# Tuning a minibinder against a bacterial cell shape determination protein

The starting design is a 77-residue minibinder that lays its first strand alongside a strand of the target, a bacterial cell shape determination protein, and rests its first helix on nearby hydrophobic side chains.

Target sequence: MFSKRNDNTESNSIIGEGSFFKGEFTLNGTLRIDGRYEGEKLEVDNVFVGATGKVKSNIKTVSAVIEGIIIGNIEAKNRVMLMPTSRVLGEIRTPELIIQNGVILEGLCIVSQDPLTNPKETILELYNNGNMDN

Starting design: SKDSEPVIKYVPANPDNMSPEEAAREGVEQFISIMGGNVKDEELVEKILALAKAEKLPGGGVEVEFRVPQSILEELQ

Structure prediction before any mutation:
């Protein structure tokens, strides 16, 4: 007996393939984008940009799965996963970044679990001081 | 500022085959679906549609614009 397969298509879709939305969206839950979206900031709990999706916006989210094109900065509280077809231009800030083979990415990536710590200063301090006091 | 009324713009996938009225309804229904609302709620659709404008652009295509008051956003949640 086979269980029913889980399918990410249970999420709300913002833009079907071929259509275009422009505006500001702040919503709870999961958003799938298969068409074109432009805005200053997309804020949503989980975002899924399909392989045909084209997003020109900054994104603030808990988690993101990207198969399509992003122009803008991505800030995720938990995770960003870049699938092989994804193409990203912009900065990524997240505690966990998964990049699969085939991704094209240009921009600064900051991966840190502690938002209060400056990763640059932390790394430089460790380089200069080593294992101080231990 | 004003403050709680996002402006939404929408361009349908097939703009050359669509009247402004058809495009406005499509955009409003997709917006309701995105926000988790019930697109079969005709009163809700008509309430938002009353706030929508759609026009044909000089170069072709149809652009829909609608303003969403906070009271409507709360109704969708």
């Amino acid at each position: 007996m086979f269980s029913k397969r889980n399918d990410n298509t249970e999420s709300n879709s913002i833009i079907g393939e071929g259509s275009f939305f422009k505006g500001e969206f702040t919503l709870n839950g999961t958003l799938r984008i298969d068409g074109r979206y432009e805005g200053e900031k997309l804020e949503v709990d989980n975002v899924f940009v399909g392989a045909t999706g084209k997003v020109k916006s900054n994104i603030k989210t808990v988690s993101a799965v990207i198969e399509g094109i992003i122009i803008g900065n991505i800030e995720a509280k938990n995770r960003v996963m870049l699938m092989p077809t994804s193409r990203v231009l912009g900065e990524i800030r997240t505690p966990e970044l998964i990049i699969q083979n085939g991704v094209i990415l240009e921009g600064l990536c900051i991966v840190s679990q502690d938002p209060l710590t400056n990763p640059k200063e932390t790394i430089l301090e460790l380089y200069n001081n080593g294992n101080m006091d231990n | 500022s004003k403050d709680s009324e996002p402006v939404i713009k929408y361009v349908p996938a097939n703009p050359d085959n669509m009247s402004p009225e058809e495009a406005a309804r499509e955009g409003v229904e997709q917006f309701i679906s995105i926000m988790g609302g019930n697109v079969k709620d005709e009163e809700l659709v008509e309430k938002i549609l009353a706030l929508a404008k759609a026009e044909k652009l000089p170069g072709g295509g149809v652009e829909v614009e609608f303003r969403v008051p906070q009271s409507i956003l709360e109704e969708l949640q």

Binder K9 and V11 form backbone hydrogen bonds with target K22 and F20, respectively, while binder I8, Y10, Q30, F31 and I34 gather around target F21 and F25. All structures and binding changes here come from computed models of the interface, not from measurements. Each step mutates the parent, meaning the best design so far.

## Step 1: P12→V + M35→H

Problem: Binder loop residue P12 grazes target S19, and helix residue M35 rests on target L27. What happens with valine and histidine in their places?

Solution: The variant is a poorer predicted binder, with no reliable placement on the target. Losing proline may loosen the loop, or polar histidine may suit leucine less well than methionine does.

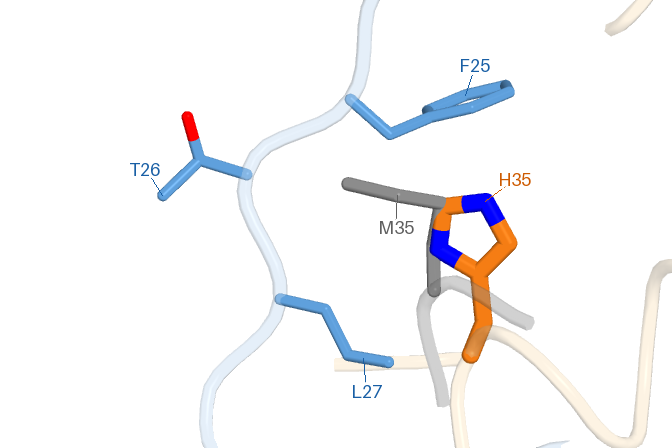
M35→H near target F25, T26 and L27, with the old side chain in gray, the new one in orange and target residues in blue. Each close-up shows one of several predicted models, with close polar atoms joined by dashes; the text counts only contacts that most of the models share.

## Step 2: A13→K + G27→A

Problem: Binder A13, in a loop, lies against target G18, while G27, in the helix, just reaches target F21. How do larger side chains fare?

Solution: They give a poorer predicted binder whose position is uncertain. Either site may be short of room.

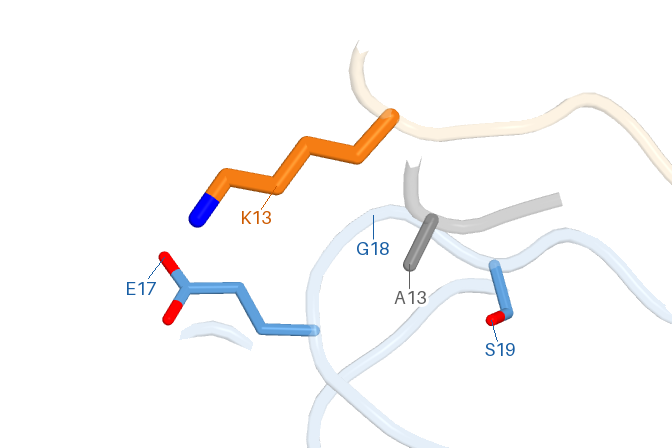
A13→K beside target E17, G18 and S19.

## Step 3: Y10→F + F31→Y

Problem: Binder Y10, on the strand, contacts target F21, and F31, on the helix, contacts target F25. What if the first ring loses a hydroxyl and the second gains one?

Solution: The result is a far better predicted binder and becomes the parent. Both rings keep their partners, so the contacts do not explain the gain. Position 10 may prefer a wholly nonpolar ring, but neither mutation can be credited alone.

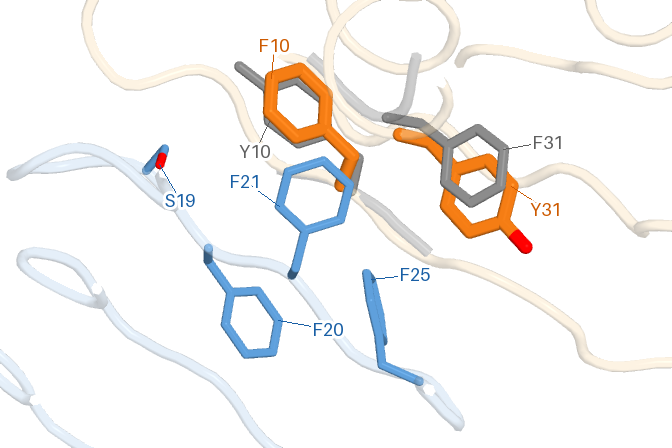
Y10→F + F31→Y with target S19, F20, F21 and F25.

## Step 4: F10→M + Y31→F

Problem: Binder F10 and Y31 now cover target F21 and F25. What follows if position 10 takes methionine and position 31 returns to phenylalanine?

Solution: This is a far poorer predicted binder, and it cannot be placed with confidence. Flexible methionine may be a weak substitute for a flat ring, though the lost hydroxyl could also matter.

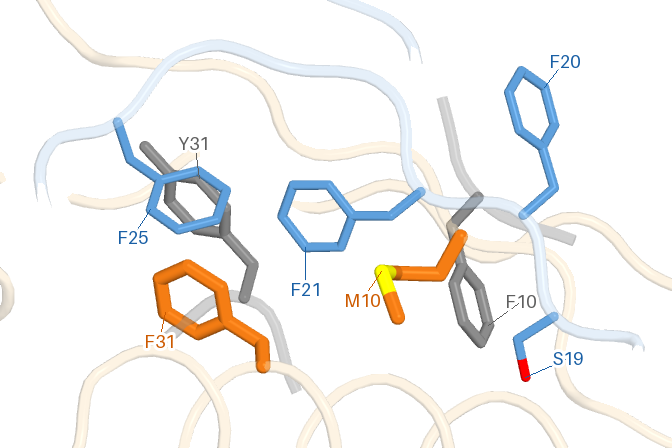
F10→M + Y31→F with target S19, F20, F21 and F25.

## Step 5: V7→R + P12→Q

Problem: Binder V7, on the strand, brushes target K22 and G23, and loop residue P12 brushes target G18 and S19. What do long polar side chains do here?

Solution: They make a far poorer predicted binder with no dependable binding geometry. Since the old contacts are light, valine or proline may matter mainly for the binder's own shape.

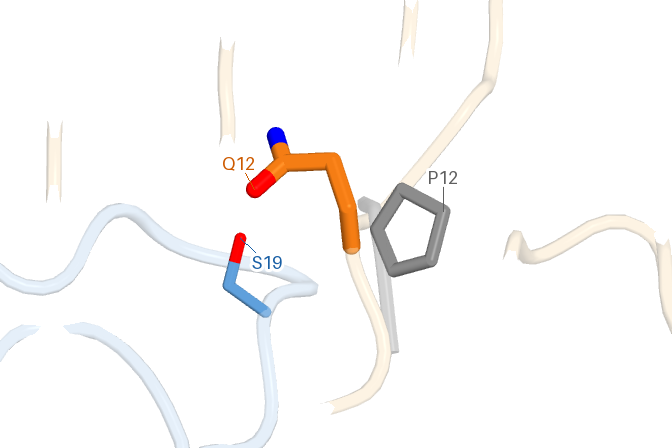
P12→Q next to target S19.

## Step 6: K9→Y

Problem: Binder K9 pairs with target K22 through the strand backbone. How does tyrosine compare?

Solution: It yields a far better predicted binder, which is the new parent. Y9 keeps the hydrogen bond and adds packing against target F20 and K22. The ring probably covers more surface, and it removes a positive charge that may have repelled the target lysine.

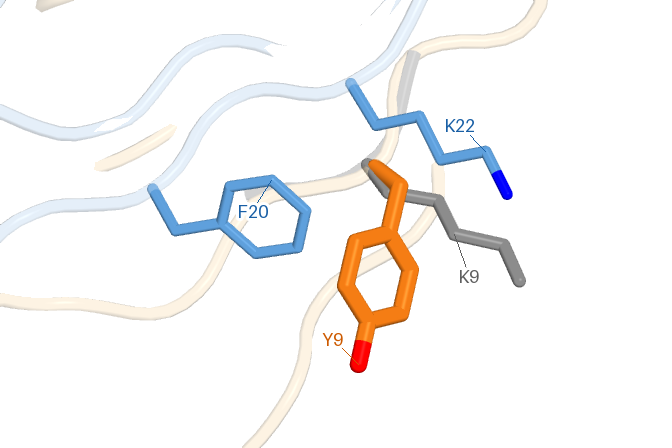
K9→Y with target F20 and K22.

## Step 7: E5→Q + N14→D

Problem: Binder loop residues E5 and N14 make no lasting contact with the target. Does moving a negative charge from one to the other matter?

Solution: The variant is a better predicted binder, and both mutations carry forward. Neither Q5 nor D14 engages the target steadily, so contacts offer no explanation. Loop conformation or longer-range electrostatics might contribute.

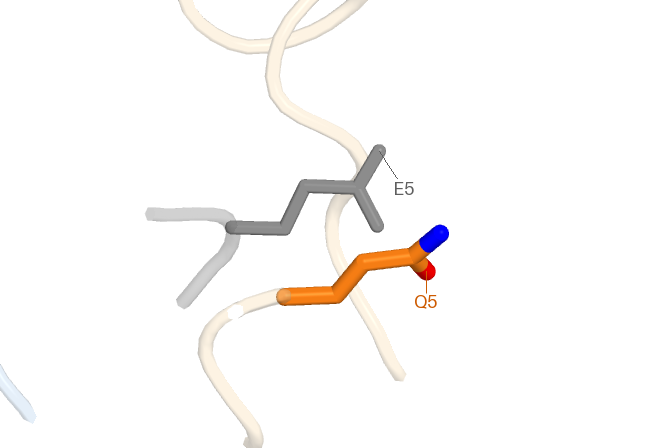
E5→Q, with no target residue near enough to draw.

## Step 8: I8→T + F10→Y

Problem: On the binder strand, I8 touches target F21 and F25, and F10 touches F21. What is the effect of making both more polar?

Solution: A poorer predicted binder results, and it sits differently. T8 now bonds to the backbone of target K22, while Y10 bonds to that of F20 and packs against F20 and K22. Binder Y9 and V11 lose their backbone bonds. The strand appears to slip by one residue, perhaps because its more polar face suits target F21 and F25 less well.

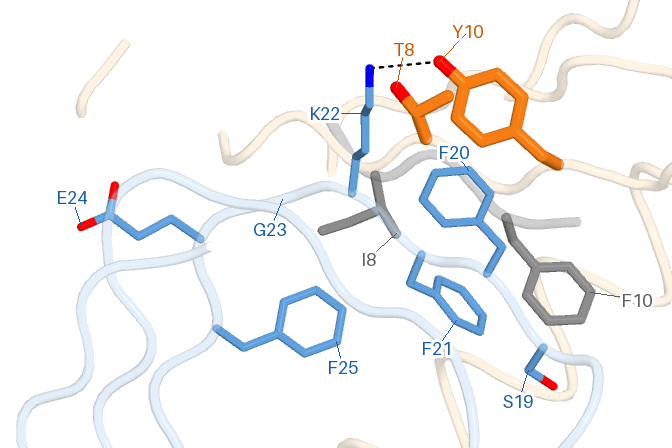
I8→T + F10→Y along target residues S19 to F25.

## Step 9: F10→I

Problem: Binder F10 leans on target F21. How does isoleucine, also hydrophobic and common in strands, perform there?

Solution: This mutation alone gives a far poorer predicted binder. The strand shifts again: I10 pairs with target F20, and binder I8 leaves target F21 and F25 to pair with K22. Hydrophobicity seems insufficient, and the shape of phenylalanine may help hold the strand in register.

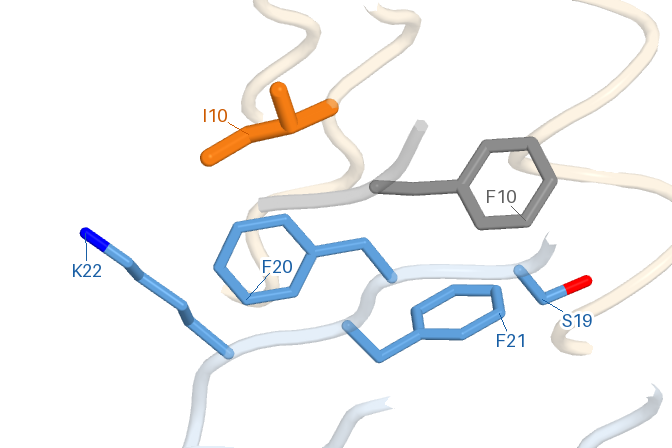
F10→I with target S19, F20, F21 and K22.

## Step 10: V11→F

Problem: Binder V11, on the strand, packs against target F20 and bonds to its backbone. What does an aromatic ring change?

Solution: The variant is about as good a predicted binder as the parent, which stays. F11 preserves those interactions and also reaches target K22, but the extra contact brings no evident benefit.

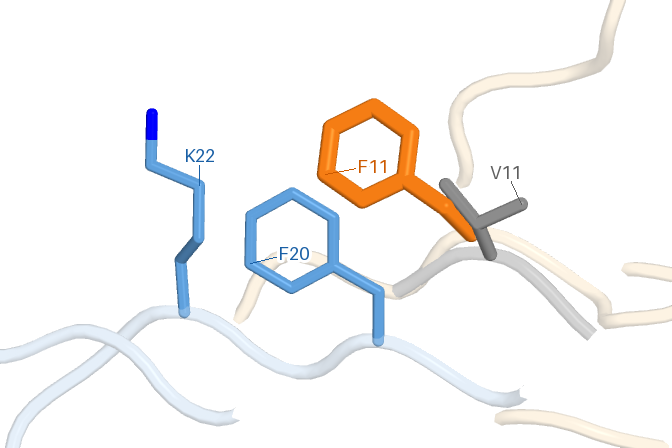
V11→F with target F20 and K22.

## Step 11: Q30→F

Problem: Binder Q30, on the helix, lies against target F21. What if it becomes a phenylalanine too?

Solution: The design is a far poorer predicted binder and has no well-defined position. A rigid ring may crowd a spot where binder I8, F10 and I34 already converge.

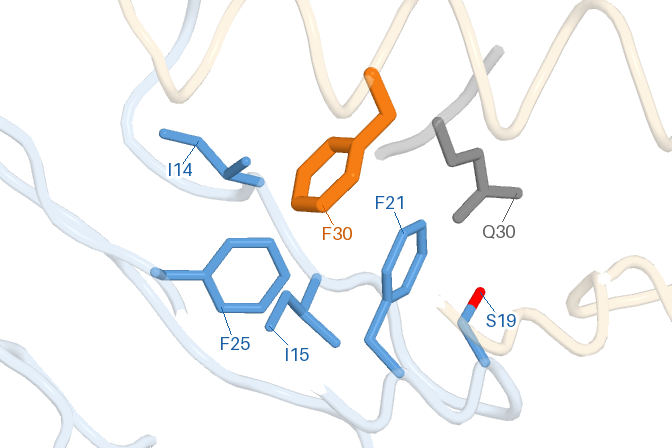
Q30→F among target I14, I15, S19, F21 and F25.

## Step 12: Y9→F + Y31→Q

Problem: Binder Y9 rests on target K22 and bonds to its backbone, while Y31 covers target F25. What comes of removing the hydroxyl at 9 and the ring at 31?

Solution: The pair produces a far poorer predicted binder, without a trustworthy placement. Lost aromatic packing on target F25 is a plausible cause, although Y9→F is not tested alone.

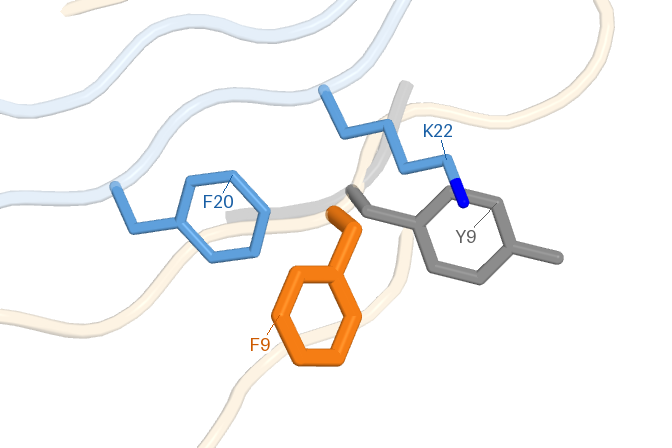
Y9→F with target F20 and K22.

## Step 13: A13→K

Problem: In the current parent, binder A13 nestles against target G18 and S19. How does lysine fare without an accompanying mutation?

Solution: On its own it makes a poorer predicted binder. K13 still touches G18 but no longer S19, suggesting that a small side chain fits this target loop more closely.

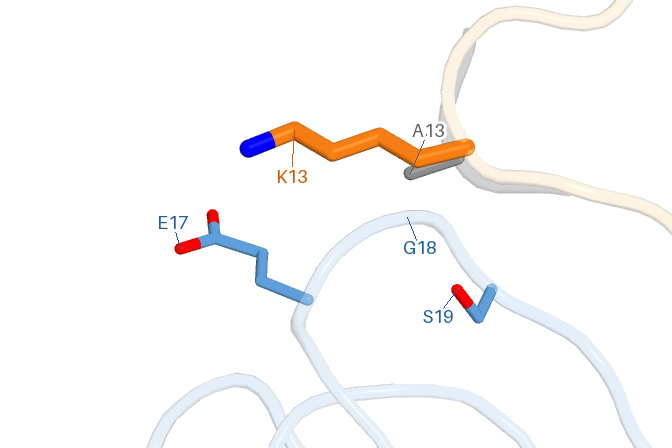
A13→K near target E17, G18 and S19.

## Step 14: V11→I

Problem: Binder V11 meets target F20 through both packing and a backbone hydrogen bond. Does one more carbon make a difference?

Solution: The variant is neither a better nor a poorer predicted binder to any clear degree, so valine stays. I11 makes the same contacts. Together with step 10, this suggests tolerance for hydrophobic side chains of different sizes.

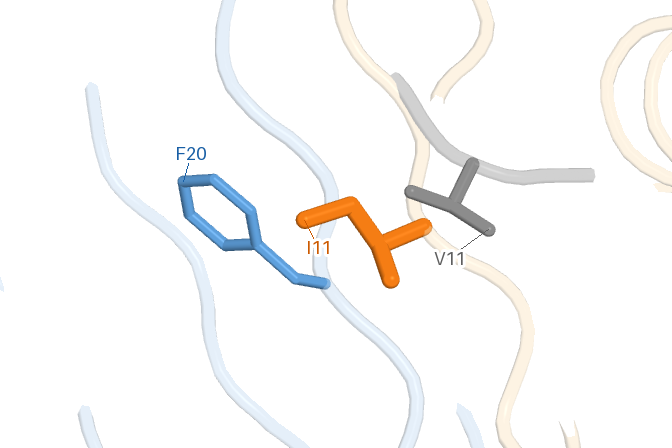
V11→I beside target F20.

## Step 15: S33→V + Q77→M

Problem: Binder S33, on the helix, makes a backbone hydrogen bond to target S13, and terminal Q77 skims target T26. What happens when both turn hydrophobic?

Solution: The outcome is a far poorer predicted binder. V33 only grazes S13, and M77 has no persistent target contact. The lost hydrogen bond or valine's low helix propensity may be responsible, but a role for M77 cannot be excluded.

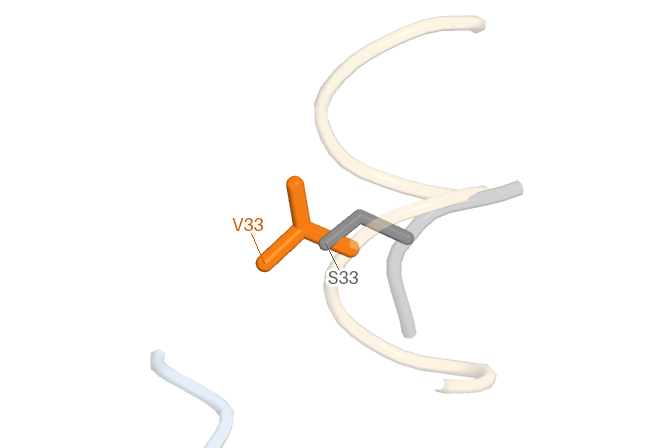
S33→V, with no target residue close enough to be shown.

## Step 16: Y31→E + Q77→S

Problem: Binder Y31 sits on target F25, and Q77 lightly touches target T26. How do glutamate and serine compare?

Solution: They leave a far poorer predicted binder whose placement is unresolved. A charged carboxylate is probably a poor partner for the F25 ring, though two mutations again change together.

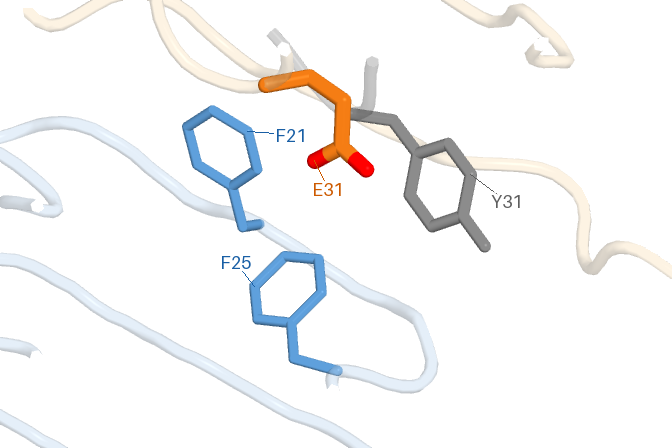
Y31→E with target F21 and F25.

## The resulting design

The best design comes from step 7 and carries E5→Q + K9→Y + Y10→F + N14→D + F31→Y. It is a far better predicted binder than the start, with a confidently modelled interface.

Final design: SKDSQPVIYFVPADPDNMSPEEAAREGVEQYISIMGGNVKDEELVEKILALAKAEKLPGGGVEVEFRVPQSILEELQ

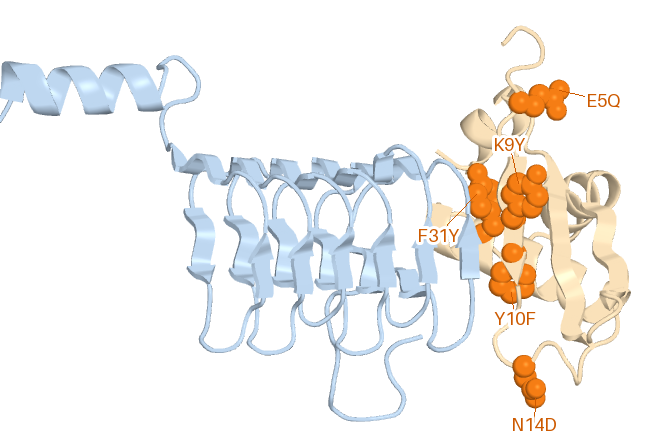
The whole final complex, with the target in pale blue, the binder in pale orange and side chains that differ from the start as orange spheres.

## What this target wants

The predictions favor a binder strand whose positions 9 and 11 pair with the backbone of target K22 and F20. Tyrosine is much preferred to lysine at 9, while valine, isoleucine and phenylalanine serve about equally at 11.

They also favor a largely hydrophobic cover for target F21 and F25, built from binder I8, F10, Y31 and I34. Phenylalanine at 10 has direct support, whereas the case for an aromatic ring at 31 rests on paired mutations. Around this core, the preferred design keeps a small alanine at 13, glutamine at 30, and backbone hydrogen bonds from S33 and I34 to target S13.

The predictions argue against isoleucine at binder position 10, lysine at 13 and phenylalanine at 30. With less certainty, because the mutations come in pairs, they also discourage replacing P12 or S33, making position 8 polar, or trading the ring at 31 for glutamine or glutamate.